A tyrosine stood out on one helix of the bacterial transcriptional regulator YgiT, its large ring set among small alanines and a glycine. This surface was part of the site for a 66-residue helical minibinder. All structures and binding effects described here were computed rather than measured, and they may be mistaken.

Target sequence: MKQRQCVSCGAPAGMQPFNNRSELIDYKHLLRQVDGLDGWECQACGEIEFDAASAERYASAGDQLLEDCRQFMASEMKRIRRKLHLSQKDAVRLLSGGGHNAFSRYERGEVAPPQPLFMLMRLLDRHPELMAEVHALSAQQAPAATDSEPQQPRLATS

Starting binder sequence: SELKWKGRKARQKLWVLVHSGAPLEEIYALKRALREVKELLREEGYDREVRRLDFVFAYVDRLLAD

This is the structural model for those sequences.
Amino acid sequence: MKQRQCVSCGAPAGMQPFNNRSELIDYKHLLRQVDGLDGWECQACGEIEFDAASAERYASAGDQLLEDCRQFMASEMKRIRRKLHLSQKDAVRLLSGGGHNAFSRYERGEVAPPQPLFMLMRLLDRHPELMAEVHALSAQQAPAATDSEPQQPRLATS
Amino acid sequence: SELKWKGRKARQKLWVLVHSGAPLEEIYALKRALREVKELLREEGYDREVRRLDFVFAYVDRLLAD
């Protein structure tokens, strides 16, 4: 195994070969281990370069992890929304915000829901009675475009 | 995030092409495609990933100059 210059930091002959190494890929707190990897690691900066076969296996494993996570989150978003008796449009209005198609996209796996939204869904799954608080908080949202009634002075300080 | 994964995967592919002696036009085409990924990483604040892509791009540029 010959040494190589590190492309990431420029260290001449900094890359040291390795064989049969395991690497962890993490995404959204899920882990996937890939075994039997061959390549080089920079002793100066820690950059890893895989050989061609290992790079393909590493890429395929990571891509599969991302797809698995997306599909899992999509199915959970749909399951929880239905459990809470919300339409997709109501879920956007009450929970996610954003474009009117946001929940449809999450539930098709087209885009991952933001982490705070997914955690909120998981909390509501465990404590569905909290939907009453969500409705109450939504109803208390300040009516910034309506000035026909007396409003609390805190809005006037801007 | 998914964008960080795309950047990491892209660096590995550039490495493989460079060290396998792939045609220079293939290496440069991949570098061009990855400029968009780099800008998205910068907008999202992934400075370490941006720096690593900058180093790889600089290395590729030196190879093309030779």

That tyrosine was the target's Tyr58. The binder's first helix ran past it and across a target strand spanning Glu47 to Phe50, while the binder's third helix faced a target loop around Val7 and Ser8. Each variant was made from, and compared with, the reference: the best design so far, initially the starting binder.

## Variant 1: Tyr59 to glutamine

The first mutation put glutamine in place of Tyr59, a third-helix residue that rested against the target's Val7. Predicted binding was essentially unchanged, and the reference stayed. The glutamine only grazed the target's Gln5, Val7 and Gly10, suggesting that the aromatic ring contributed little in this setting.

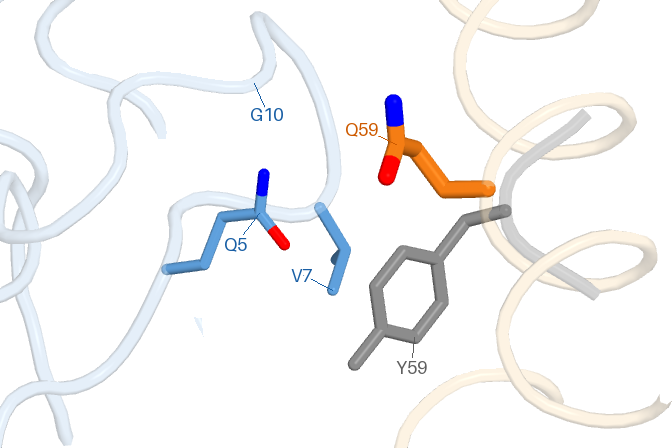
Glutamine (orange) in place of the binder's Tyr59 (gray), with the target's Gln5, Val7 and Gly10 in blue. In every panel, a dashed line is a polar contact in that particular model; the text follows the consensus of the predictions, so the two can differ.

## Variant 2: His19 to tryptophan

On the binder's first helix, His19 lay against the target's Arg4. With tryptophan in place of His19, predicted affinity fell. The new side chain could not be placed reliably, so crowding of the target loop by its larger ring was only a possible explanation.

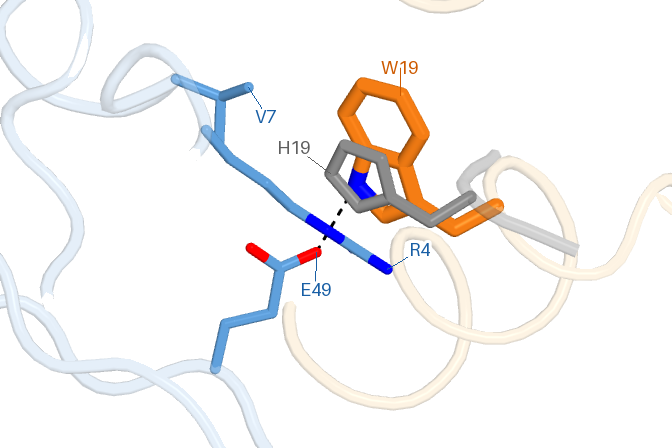
Tryptophan in place of His19, with the target's Arg4, Val7 and Glu49.

## Variant 3: Trp5 to methionine

This variant had methionine in place of Trp5 on the first helix. The tryptophan touched the target's Ile25, Tyr58, Ala59, Gly62 and Leu66 and hydrogen-bonded to its Asp63. Predicted binding was greatly reduced, and no dependable geometry emerged. Methionine is hydrophobic, but it has neither a broad, flat face nor a side-chain hydrogen-bond donor, and either lack may have mattered.

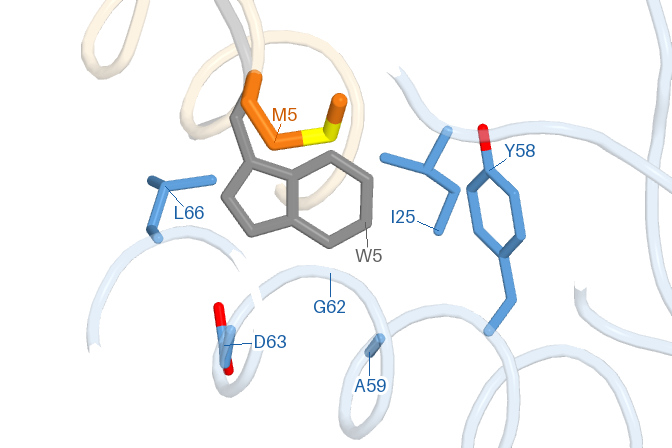
Methionine in place of Trp5, overlaid on the reference pose, with the target's Ile25, Tyr58, Gly62, Asp63 and Leu66.

## Variant 4: His19 to glutamate

Glutamate in place of His19 changed the binder's contact with the target's Arg4. Predicted affinity fell, and the glutamate's position was uncertain. An acid near an arginine can look attractive, but the target's Glu49 was also nearby and may have repelled it.

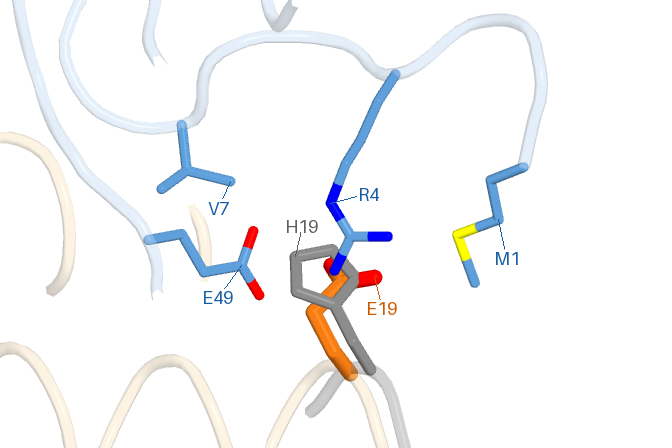
Glutamate in place of His19, with the target's Met1, Arg4, Val7 and Glu49.

## Variant 5: Trp5 to arginine

Next came arginine in place of Trp5, whose ring covered the target helix from Tyr58 to Leu66. The mutation reduced predicted binding. The model offered no trustworthy arrangement, but a flexible, charged side chain was plausibly a poor match for this mostly nonpolar patch, even with the target's Asp63 close by.

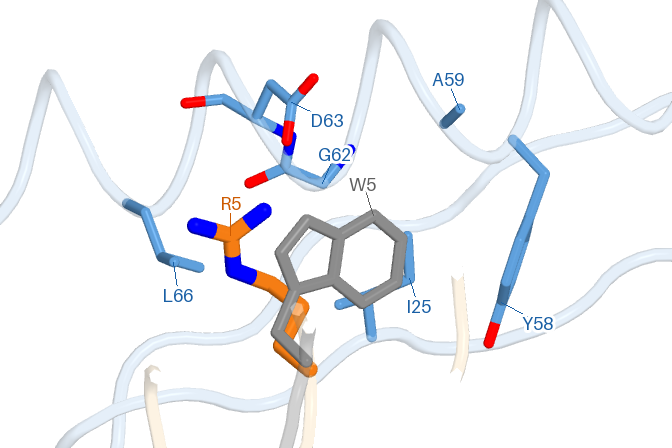
Arginine in place of Trp5, overlaid on the reference pose, with the target's Ile25, Tyr58, Gly62, Asp63 and Leu66.

## Variant 6: Arg52 to isoleucine

From the binder's third helix, Arg52 formed a salt bridge with the target's Glu47. Isoleucine in place of Arg52 left predicted binding about the same and was not kept. The isoleucine leaned on the target's Ser8 instead. Either that contact offset the loss, or the salt bridge was worth little, as is common at protein surfaces.

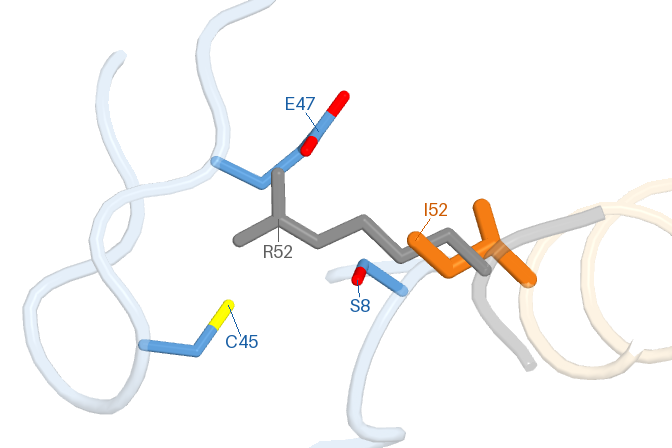
Isoleucine in place of Arg52, with the target's Ser8, Cys45 and Glu47.

## Variant 7: Lys9 to tyrosine

One helical turn from Trp5, the binder's Lys9 lay along the target's Ala59 and Asp63, forming a salt bridge with the latter. With tyrosine in place of Lys9, predicted binding was reduced. The tyrosine's contacts remained unresolved, although losing the charge pair was a reasonable explanation.

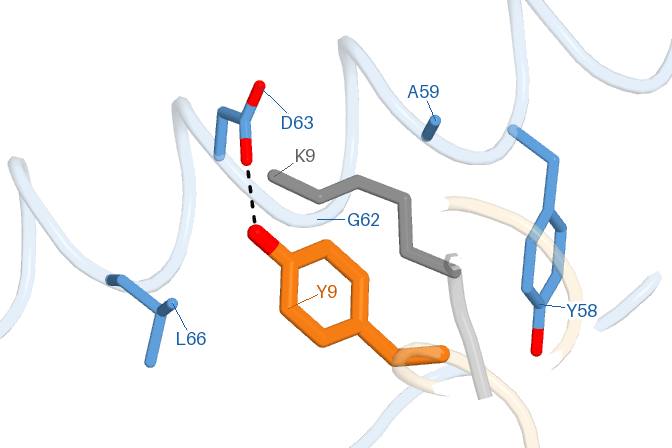
Tyrosine in place of Lys9, with the target's Tyr58, Ala59, Gly62, Asp63 and Leu66.

## Variant 8: Lys9 to histidine

Histidine in place of Lys9 altered the same partner of the target's Ala59 and Asp63. Predicted affinity fell, again without a reliable placement. Histidine is shorter than lysine and mostly uncharged at neutral pH, so both mutations here pointed to a preference for a long, positive side chain.

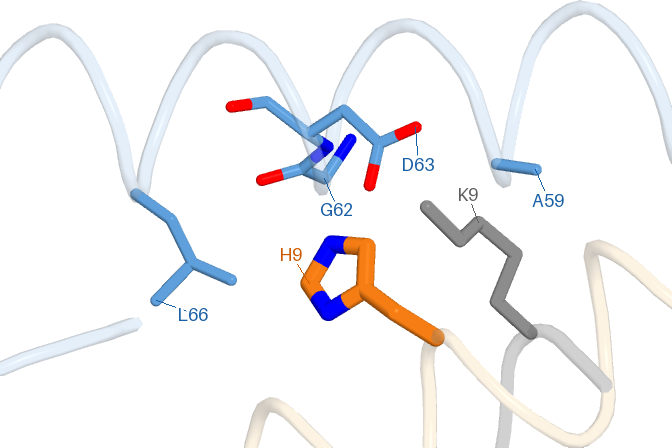
Histidine in place of Lys9, with the target's Ala59, Gly62, Asp63 and Leu66.

## Variant 9: Trp15 to alanine

This mutation put alanine in place of Trp15, which extended from the first helix onto the target's Val7 and Glu49. Predicted affinity rose sharply, and the variant became the reference.

The alanine still touched Glu49. Elsewhere, the binder's His19 gained contact with the target's Val7, and the binder's Tyr59 with the target's Gln5. The tryptophan may have acted as a wedge, touching the loop itself while keeping its neighbors from settling there.

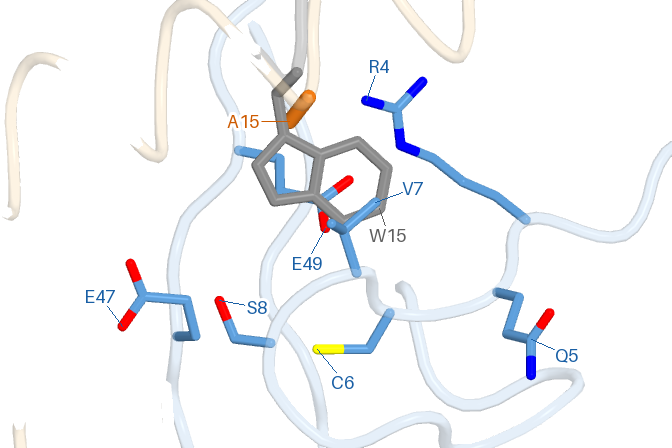
Alanine in place of Trp15, with the target's Arg4 to Ser8, Glu47 and Glu49.

## Variant 10: Phe55 to arginine

In the reference, now carrying Ala15, the third helix's Phe55 sat against the target's Ser8 and Cys9. Arginine in place of Phe55 improved predicted binding and was carried forward. It hydrogen-bonded to the backbone of Ser8, suggesting that this edge of the loop suited a polar donor better than a nonpolar ring.

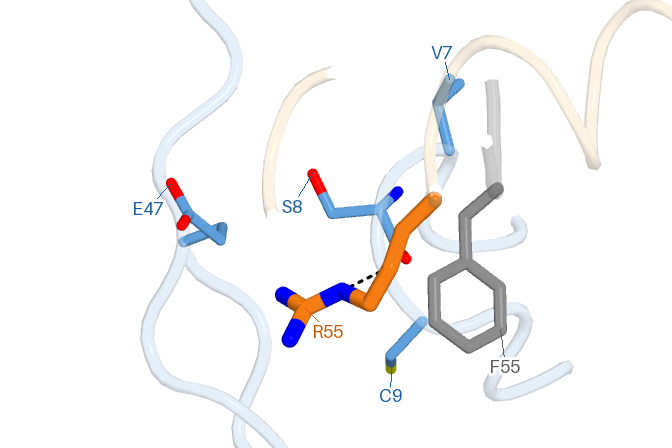
Arginine in place of Phe55, with the target's Val7, Ser8, Cys9 and Glu47.

## Variant 11: Gln12 to arginine

Midway along the binder's first helix, Gln12 hydrogen-bonded to the target's backbone at Ile48 and Phe50 and also rested on Phe50. With arginine in place of Gln12, predicted binding was about unchanged, so the reference stood.

The arginine kept the Ile48 bond, touched Ile48 and Phe50, formed a salt bridge with the target's Glu47 and hydrogen-bonded to its Tyr58. These additions may merely have offset the lost Phe50 backbone bond and the cost of confining a long, charged side chain.

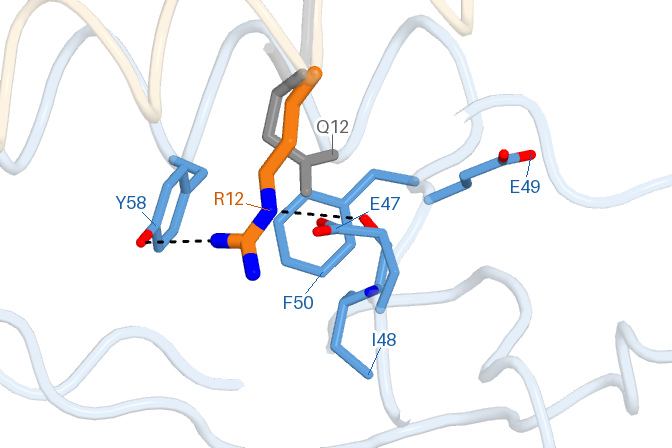
Arginine in place of Gln12, with the target's Glu47 to Phe50 and Tyr58.

## Variant 12: Gln12 to isoleucine

Isoleucine in place of Gln12 set a nonpolar group where the amide had bonded to the target's Ile48 and Phe50. Predicted affinity held roughly steady, and glutamine was retained.

The isoleucine nestled against the target's Phe50, Ala55 and Tyr58. The binder's Arg8 left Tyr58 to pair with the target's Glu47 and bond to the Ile48 backbone, while the binder's Arg52 lost its Glu47 salt bridge. Nonpolar packing and a neighbor's rearrangement apparently made up for the missing amide.

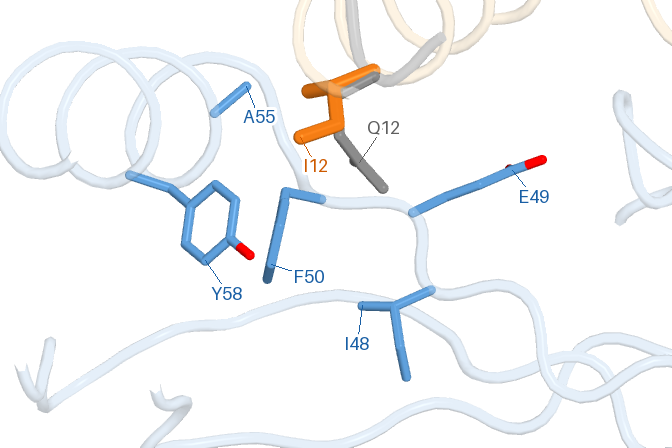
Isoleucine in place of Gln12, with the target's Ile48 to Phe50, Ala55 and Tyr58.

## Variant 13: Trp5 to arginine

Arginine in place of Trp5 was now tried alongside Ala15 and Arg55. The tryptophan still covered the patch around the target's Gly62 and bonded to its Asp63. Predicted affinity fell steeply.

The arginine reached only the target's Gly62 and Leu66. The binder also lost Lys9's packing against the target's Asp63 and Arg52's salt bridge to the target's Glu47. Gains elsewhere evidently could not make up for the ring.

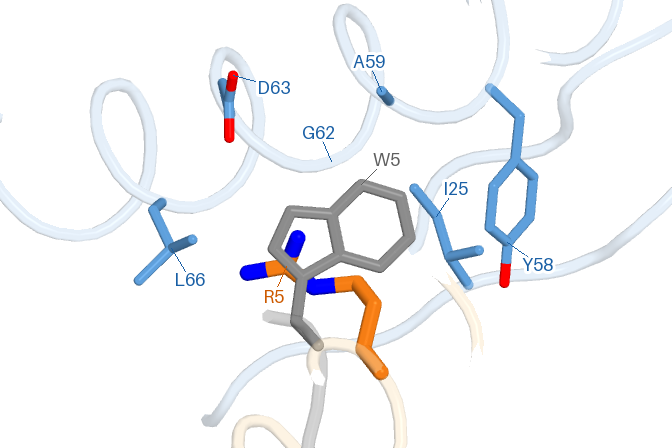
Arginine in place of Trp5, with the target's Ile25, Tyr58, Gly62, Asp63 and Leu66.

## Variant 14: Tyr59 to glutamine

In the current reference, the binder's Tyr59 touched the target's Gln5 and Val7 and hydrogen-bonded to Gln5. With glutamine in place of Tyr59, predicted binding was improved, and this variant became the reference.

The glutamine lay against the target's Val7 and Gly10. The binder's Leu63 gained contact with Gln5 and Val7, while its Val56 let go of Val7. The same mutation had been neutral in the starting binder, so the slimmer side chain perhaps helped only once the intervening mutations had changed the fit around the loop.

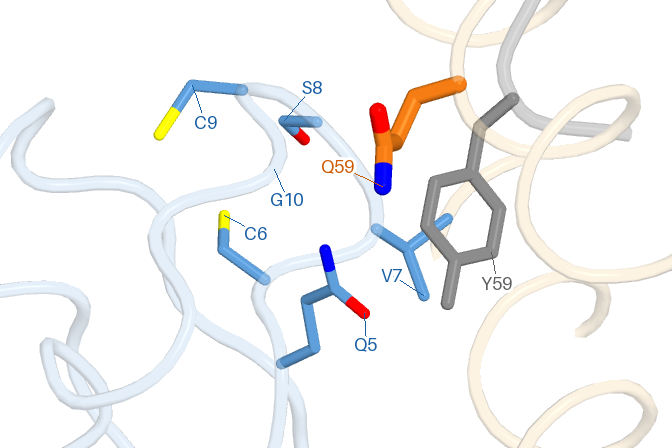
Glutamine in place of Tyr59, with the target's Gln5 to Gly10.

## Variant 15: Asp66 to glutamine

The binder's C-terminal Asp66 had no lasting contact with the target. Glutamine in place of Asp66 made no appreciable difference to predicted binding and was not adopted. It just brushed the target's Gln5, probably too lightly to matter.

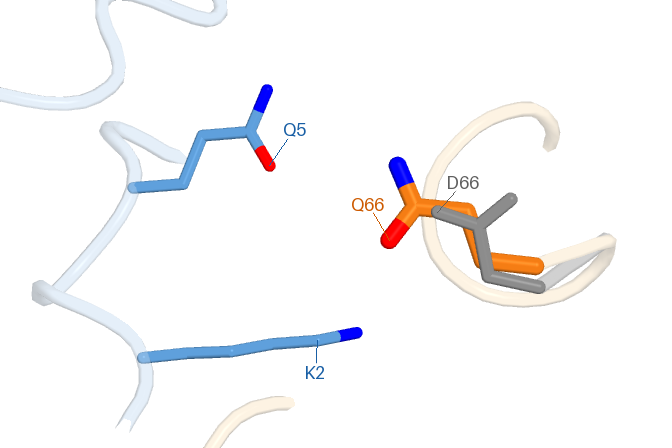
Glutamine in place of Asp66, with the target's Lys2 and Gln5.

## Variant 16: Trp5 to tyrosine

This variant carried tyrosine in place of Trp5, which spanned the target's Ile25 and the helix face from Tyr58 to Leu66. Predicted binding was reduced.

The tyrosine kept much of the packing and hydrogen-bonded to the target's Asp63 side chain and the backbone of Ala59 and Asp63. The binder's Arg8 traded its hydrogen bond to the target's Tyr58 for a salt bridge with Glu23. The binder's Lys9 lost packing against Asp63, and its Arg55 gained packing against the target's Ser8. These mixed changes did not clearly explain the result, though the smaller ring may have fitted less snugly.

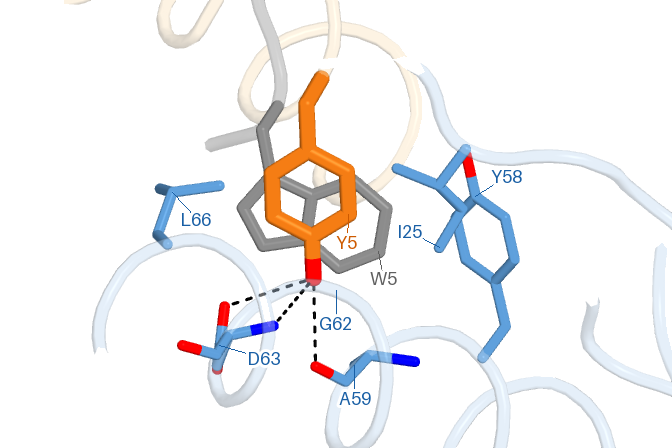
Tyrosine in place of Trp5, with the target's Ile25, Tyr58, Ala59, Gly62, Asp63 and Leu66.

## Variant 17: Trp5 to threonine

Threonine in place of Trp5 brought a short, branched side chain to the ring's site over the target's Gly62. The fall in predicted affinity was large, and the model settled on no clear arrangement. Threonine was probably too small to cover the patch.

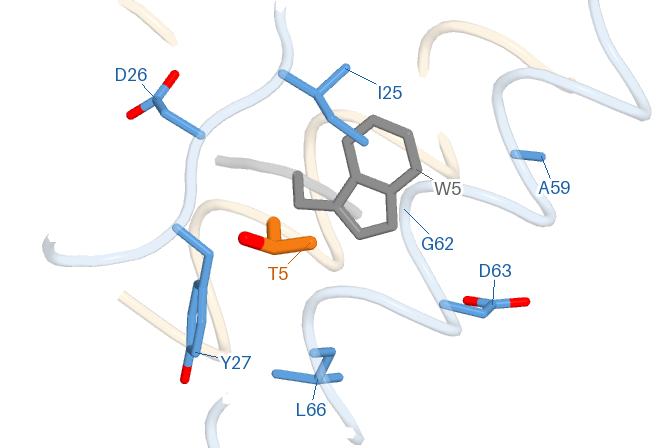
Threonine in place of Trp5, with the target's Ile25 to Tyr27, Ala59, Gly62, Asp63 and Leu66.

## Variant 18: Val16 to asparagine

On the binder's first helix, Val16 touched the target's Ala52. Asparagine in place of Val16 reduced predicted binding, so valine stayed. The asparagine hydrogen-bonded to the target's Phe50 backbone but gave up the Ala52 contact. The new bond probably did not repay the lost packing and the cost of stripping water from an amide.

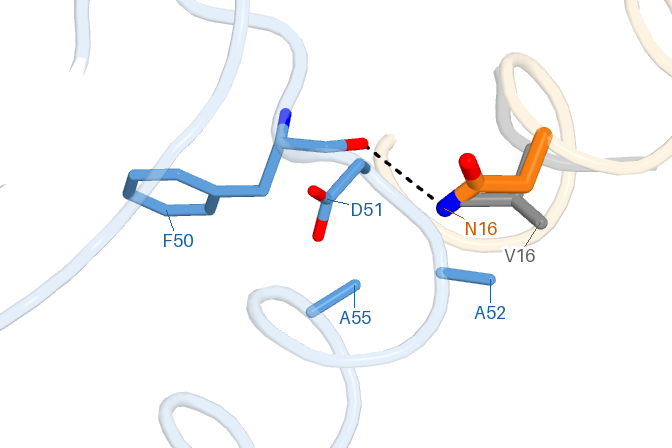
Asparagine in place of Val16, with the target's Phe50, Asp51, Ala52 and Ala55.

## The best design and its lessons

Variant 14 ranked best overall, with alanine in place of Trp15, arginine in place of Phe55 and glutamine in place of Tyr59. Its predicted binding was greatly improved over the starting binder's, and its interface was modelled with confidence.

Final sequence: SELKWKGRKARQKLAVLVHSGAPLEEIYALKRALREVKELLREEGYDREVRRLDRVFAQVDRLLAD

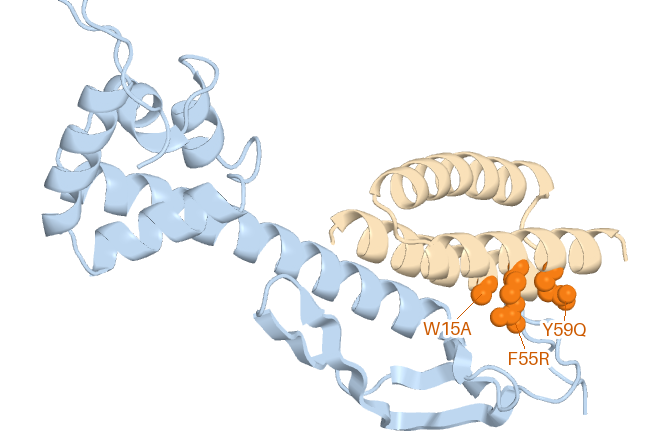
The whole final complex, with the target pale blue, the binder pale orange and the side chains that differ from the start as orange spheres.

Against the target helix, the predictions favored tryptophan at binder position 5, covering the patch around the target's Tyr58 and Gly62 and bonding to its Asp63. Methionine, arginine, tyrosine and threonine all fared worse. They also favored lysine at binder position 9, paired with Asp63, and nonpolar valine at 16, against the target's Ala52.

Near the target's Val7 loop, they favored a small residue at binder position 15, histidine at 19 and arginine at 55, although that arginine's backbone bond did not persist in the final model. With those in place, glutamine was preferred to tyrosine at 59. Binder positions 12, 52 and 66 tolerated the mutations tried.

The choices to avoid, by these predictions, were removing the binder's tryptophan at 5 or its positive charge at 9, and placing a bulky tryptophan at 15 or 19, an acid at 19 or a polar amide at 16.